Mutating a nanobody against a HicB family antitoxin

The target is a bacterial HicB family antitoxin from a type II toxin-antitoxin system: MIEYKGYIGVFEFNPDINLYHGTVINTHDMITFCGASTAELREEMQKSIEVYLEVCEEEGKAPDKPFSGTFEV

The starting binder is a 118-residue nanobody: QVQLQESGGGLVQAGGSLRLSCAASGTDLSKLFTGWYRQAPGKERELVAGISTIGSTLYADSVKSRFTISRDNAKNTVYLQMNSLKPEDTAVYYCAAVNLGDVSLLYWGQGTQVTVSS

The two are predicted to dock like this:
Amino acid sequence: MIEYKGYIGVFEFNPDINLYHGTVINTHDMITFCGASTAELREEMQKSIEVYLEVCEEEGKAPDKPFSGTFEV
Amino acid sequence: QVQLQESGGGLVQAGGSLRLSCAASGTDLSKLFTGWYRQAPGKERELVAGISTIGSTLYADSVKSRFTISRDNAKNTVYLQMNSLKPEDTAVYYCAAVNLGDVSLLYWGQGTQVTVSS
């Protein structure tokens, strides 16, 4: 797992497309990210979250706040 | 039906340039990760360049500074500009698009041959 501004991301490597990819798991809106390495993936997650926040502001939409607390598994 | 149509391949001398196009129908490439992949005879397919939904680009080390990926959302088309071509760039080039929220939604083009003569 990786974290940025309270957003929690999970990721995997997909050999069919030679790509690390992941999603944010603690929001209702879909936020995805990808990279060729785990270091690049972390940077791309940060960029994707910042773009999400920027688009929300430009459209006058309140962004999902990352929810916290105990998740039922 | 989702279709990806590659074009722009061909024969070129070393040092030359080609521009590959991947035109999509039945889907919106601005909502997908799009990548250019290549496969030379006897080698595994490799990711050459990719462009994310947010417009971030990534490149294989072997093509950095020589190749540029871009997306034209109005034409629903992704391009690969290939400059300073080398014989080792010879391969079939494939366009692929994938929904990173559901990677079972993966689409491939049929491929276009690029041949670089010395």

The target site spans strand residues, including Leu19, His21 and Thr32 to Gly35, a loop carrying Ile17, and a helical face bearing Glu44, Lys47, Ser48 and Val51. Numbering is sequential along each chain and follows no antibody scheme. All structures and binding effects are computed, not measured.

In the binder, Phe33 of CDR1 rests against target Leu19 and Cys34. In CDR2, Ile54 meets the target helix, Ser56 hydrogen-bonds to target Glu44, and Leu58 covers target Gly35. CDR3 sets Leu100 and Val103 against the strands, while its Val98 and Leu106 join framework Tyr37 around target Ile17. Tyr37 also hydrogen-bonds to that residue's backbone. Each step mutates the running best, initially this design.

Step 1 makes D102N, giving what is likely a far poorer binder than the running best. Asp102 in CDR3 has no lasting contact with the target, yet with a neutral amide in its place the nanobody cannot be docked reliably. The contacts do not explain this, though the charge may help shape the loop.

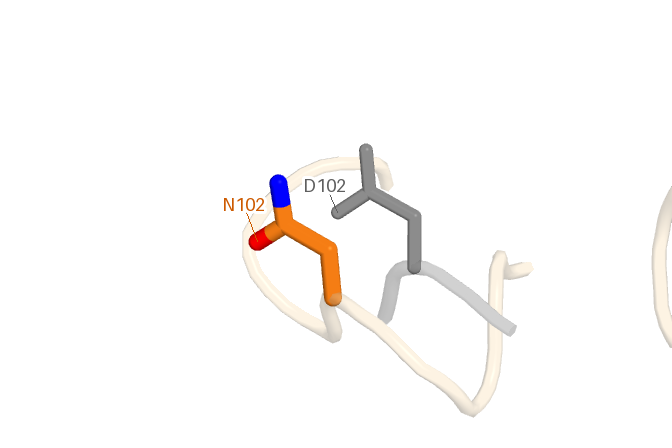
D102N, with the old side chain gray and the new one orange; target residues, blue in close-ups, are too distant to appear here. Each close-up shows one of several predicted models, with close polar atoms joined by dashes; the text follows the consensus of the predictions, so the two can differ.

Step 2 introduces L32H+L58M, and predicted affinity is severely compromised. Binder Leu32 in CDR1 has no regular target partner, whereas Leu58 lies over target Gly35. No convincing complex emerges, and this step alone cannot assign the loss to either mutation.

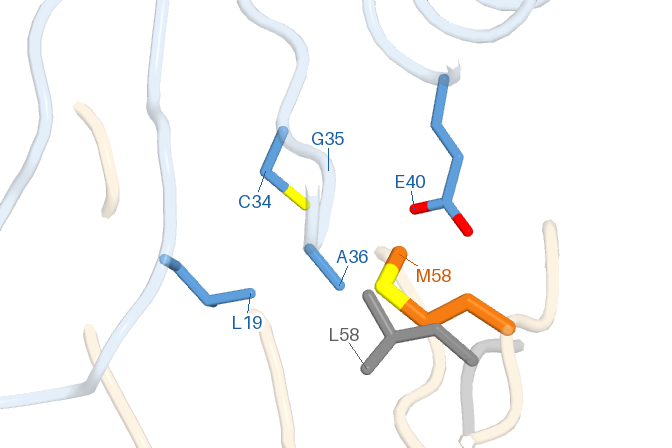
L58M near target Leu19, Cys34, Gly35 and Ala36.

In step 3, introducing G101L+V103W greatly lowers predicted affinity. In CDR3, Gly101 only brushes target Met30 and Thr32, and Val103 leans on target His21. The variant has no dependable bound position, perhaps because the loop cannot accommodate the added bulk or needs the flexibility of glycine.

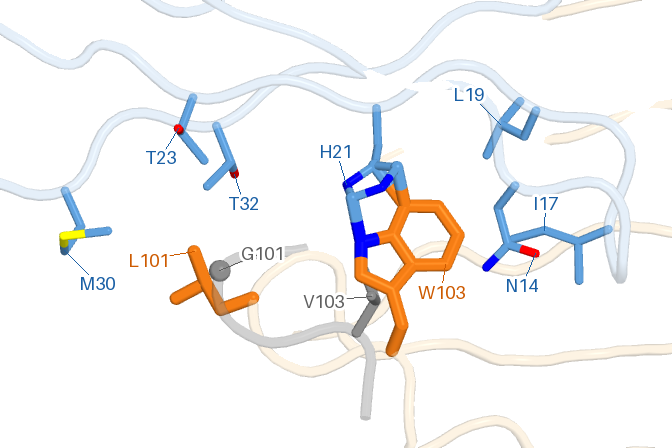
G101L+V103W near target His21, Thr23, Met30 and Thr32.

In step 4, V98I appears to impair modelled binding severely. Binder Val98 contacts target Ile17, and although isoleucine adds just one methylene group, the binding mode becomes uncertain. The fit here may already be snug.

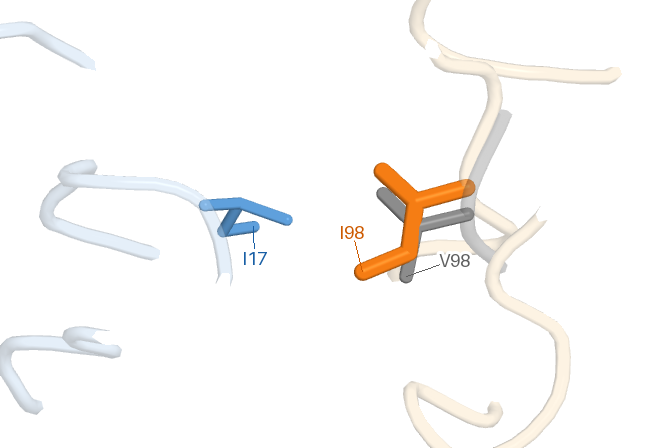
V98I beside target Ile17.

Step 5 makes L58M alone, and predicted binding goes up. Methionine covers target Gly35 as leucine did. Glycine leaves the strand backbone exposed, and a flexible, unbranched side chain may settle onto it more easily. The result also points to L32H as the likely liability in step 2. L58M is carried forward.

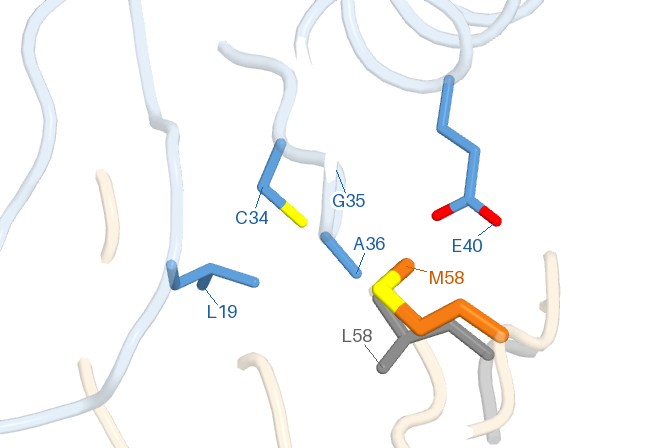
L58M with target Gly35, Ala36 and Glu40.

Step 6 makes M58F, likely yielding a much weaker binder than the running best. With a ring replacing the methionine over target Gly35, no reliable complex is obtained. Leucine, methionine and phenylalanine are all hydrophobic, so shape and flexibility probably distinguish them here.

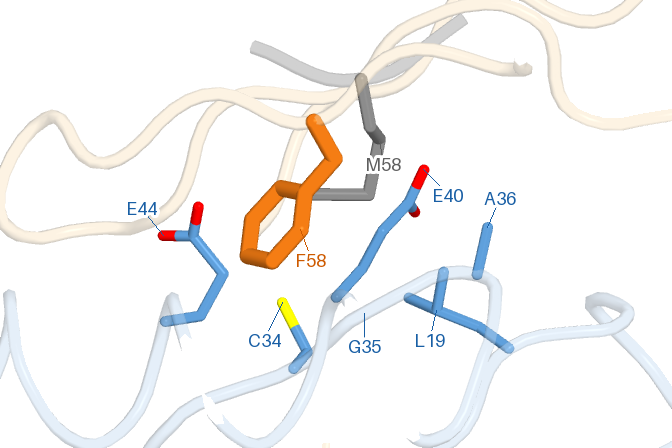
M58F near target Gly35, Ala36, Glu40 and Glu44.

Step 7 introduces K31I+L106Q, and predicted affinity is roughly conserved. Binder position 31 in CDR1 makes no lasting target contact with either side chain. Gln106 only grazes target Asp16 and Ile17, where leucine rested against Ile17, while framework Arg45 gains a hydrogen bond to the backbone of Asp16. These changes may offset each other, and neither mutation is kept.

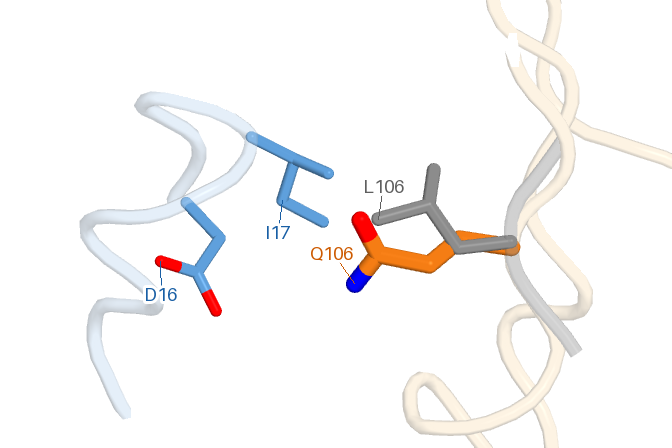
L106Q beside target Asp16 and Ile17.

In step 8, introducing S56R+L100F sharply lowers expected affinity. In the running best, Ser56 bonds to target Glu44 and Leu100 sits against target Thr32 and Cys34. Arginine could in principle pair with the glutamate, but the variant cannot be placed with confidence. Either larger side chain might crowd the interface.

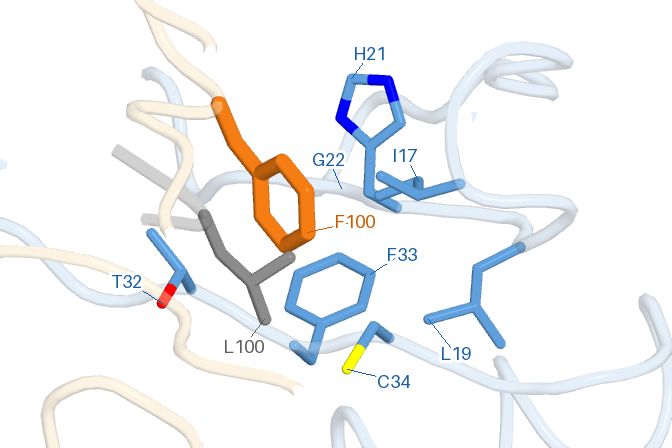
L100F near target Leu19, His21, Thr32 and Cys34.

In step 9, I54F+G101N appears to weaken computed binding greatly. Binder Phe54 retains the contacts of isoleucine with target Lys47, Ser48 and Val51, and Asn101 meets target Met30, where glycine skimmed Thr32. Binder Arg45 also bonds to the backbone of target Asp16, and binder Met58 reaches target Glu44. These contacts do not account for the loss, a reminder that touching more of the target need not mean fitting it better.

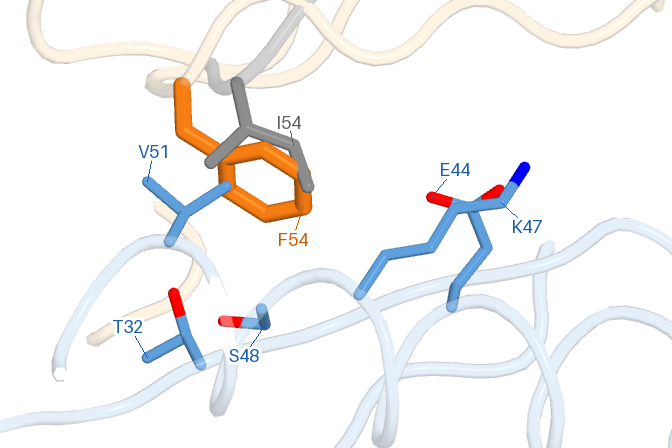
I54F with target Glu44, Lys47, Ser48 and Val51.

Step 10 makes I54Q+L100N, and predicted binding goes down steeply. Polar amides replace the binder's aliphatic contacts with the target helix and with target Thr32 and Cys34, leaving no clear bound arrangement. Amides are costly to bury without hydrogen-bond partners, which could matter at either position.

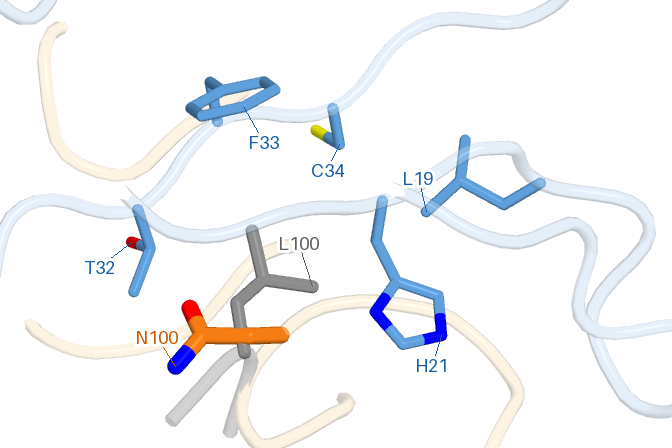
L100N, laid onto the earlier design's pose, near target His21, Thr32 and Cys34.

Step 11 makes I54A, likely a far poorer binder than the running best. Alanine removes most of the side chain that met target Lys47, Ser48 and Val51, and the nanobody no longer docks convincingly. This single mutation suggests that covering the helix is important to the interface.

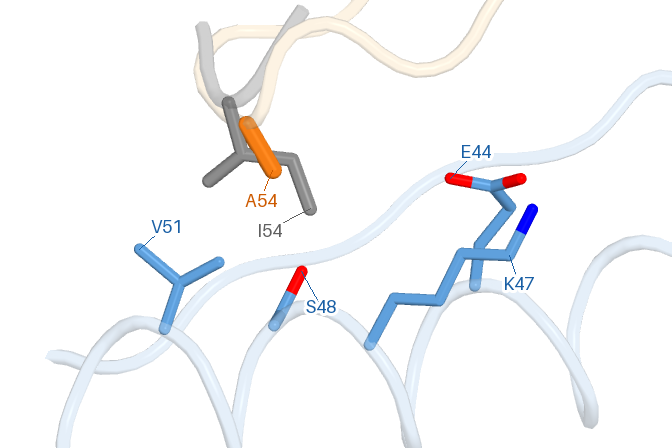
I54A opposite target Lys47, Ser48 and Val51.

Step 12 introduces L106Q alone, and predicted affinity is essentially unchanged. Glutamine lies against target Ile17 as leucine did, and binder Arg45 again bonds to the backbone of target Asp16. The position seems to tolerate a neutral polar residue, but the mutation is not adopted here.

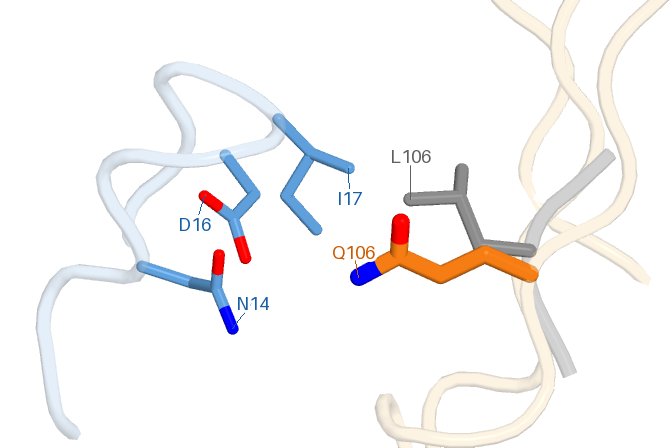
L106Q near target Asn14, Asp16 and Ile17.

In step 13, introducing S56N+L106K greatly reduces modelled affinity, and no trustworthy complex results. Asparagine may disturb the bond that binder Ser56 made to target Glu44, or a charged lysine may suit target Ile17 less well than leucine. The two effects cannot be separated.

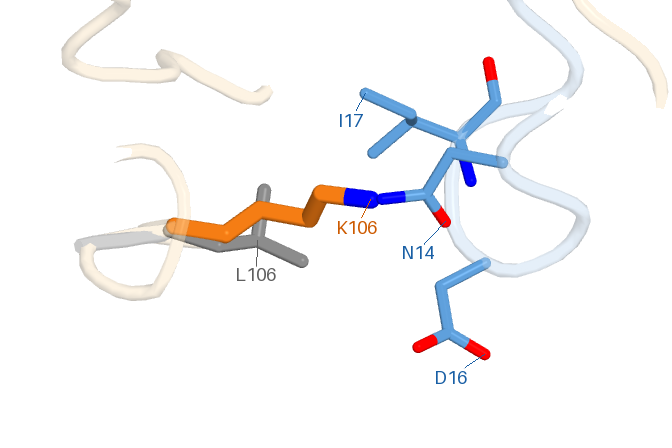
L106K, laid onto the earlier design's pose, near target Asn14, Asp16 and Ile17.

In step 14, D28I+L106Q is predicted to improve binding. Binder Gln106 keeps the contact with target Ile17, and binder Arg45 gains its bond to the backbone of target Asp16. Both features appeared without benefit in step 12, so D28I makes the difference, at least alongside Gln106. Neither aspartate nor isoleucine at this CDR1 position steadily touches the target, so the contacts offer no explanation, and the effect may be indirect. Both mutations are carried forward.

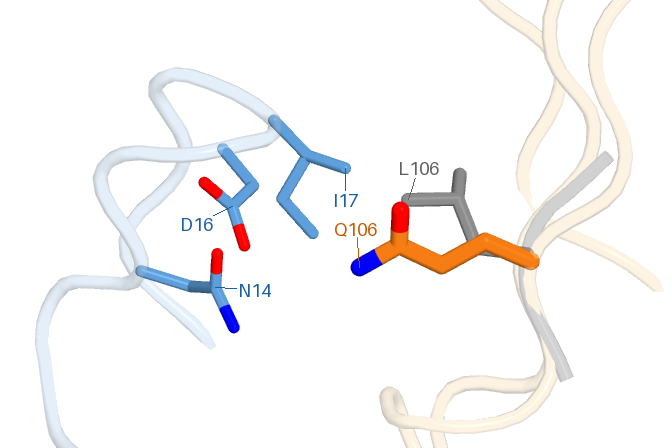
L106Q with target Asn14, Asp16 and Ile17.

Step 15 makes I54W, and predicted binding goes down. Tryptophan keeps contact with target Ser48 and Val51, loses Lys47, and reaches target Phe33 and Glu44. The large ring finds room but probably matches the helix less well than isoleucine.

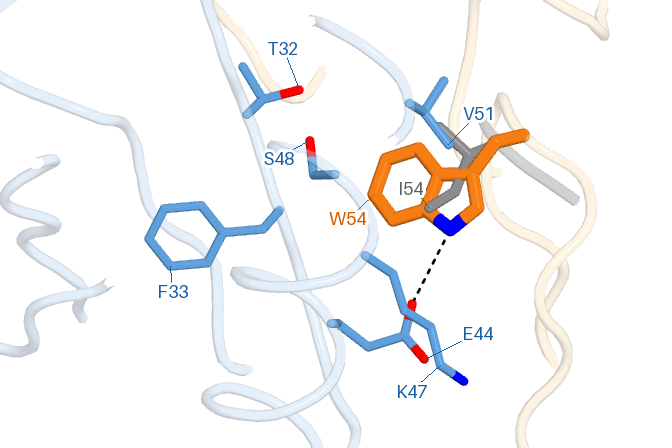
I54W among target Phe33, Glu44, Lys47, Ser48 and Val51.

Step 16 makes I54F+V98P, likely giving a much poorer binder than the running best. The mutations alter contacts with both the target helix and target Ile17, and the bound orientation is left unresolved. The ring may fit badly, proline may distort CDR3, or both.

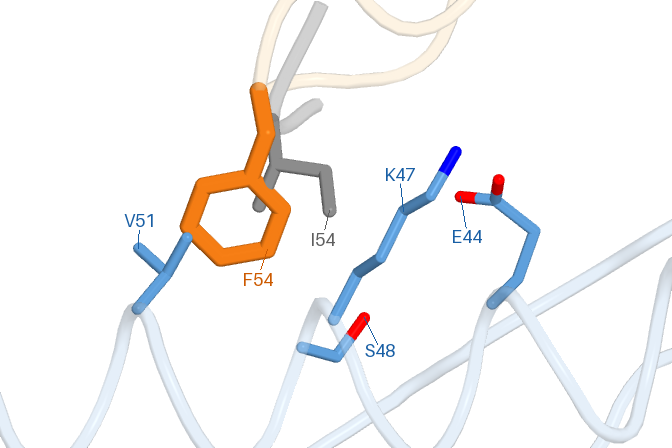
I54F, laid onto the earlier design's pose, near target Lys47, Ser48 and Val51.

The best design overall comes from step 14 and carries D28I+L58M+L106Q. It is predicted to bind far better than the starting nanobody, with moderate confidence in the modelled interface.

Its sequence is: QVQLQESGGGLVQAGGSLRLSCAASGTILSKLFTGWYRQAPGKERELVAGISTIGSTMYADSVKSRFTISRDNAKNTVYLQMNSLKPEDTAVYYCAAVNLGDVSLQYWGQGTQVTVSS

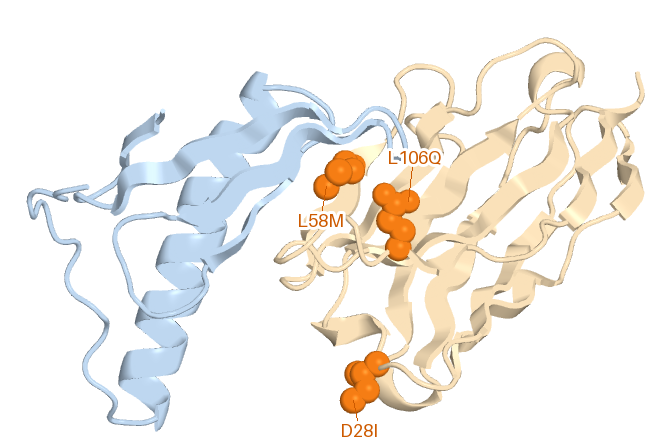
The final complex, with the target pale blue, the binder pale orange and the side chains changed by D28I+L58M+L106Q as orange spheres.

For this target, the predictions favor closely fitted, mostly hydrophobic side chains. Binder position 54 is best served by isoleucine against the helix, and position 58 by flexible methionine over target Gly35 and Ala36. Binder Phe33, Leu100 and Val103 cover the strands, while Tyr37, a compact Val98 and leucine or glutamine at 106 surround target Ile17. Hydrogen bonds run from binder Ser56 to target Glu44, and from binder Tyr37 and Arg45 to the target loop's backbone. Outside the direct contacts, the predictions favor binder Ile28, tested only with Gln106, and retention of Asp102 and probably Leu32. They argue against alanine or tryptophan at 54, phenylalanine at 58 and even the small enlargement to isoleucine at 98. Mutations at 56, 100, 101 and 103 fare badly too, but appear only in pairs, so the case against each is less certain.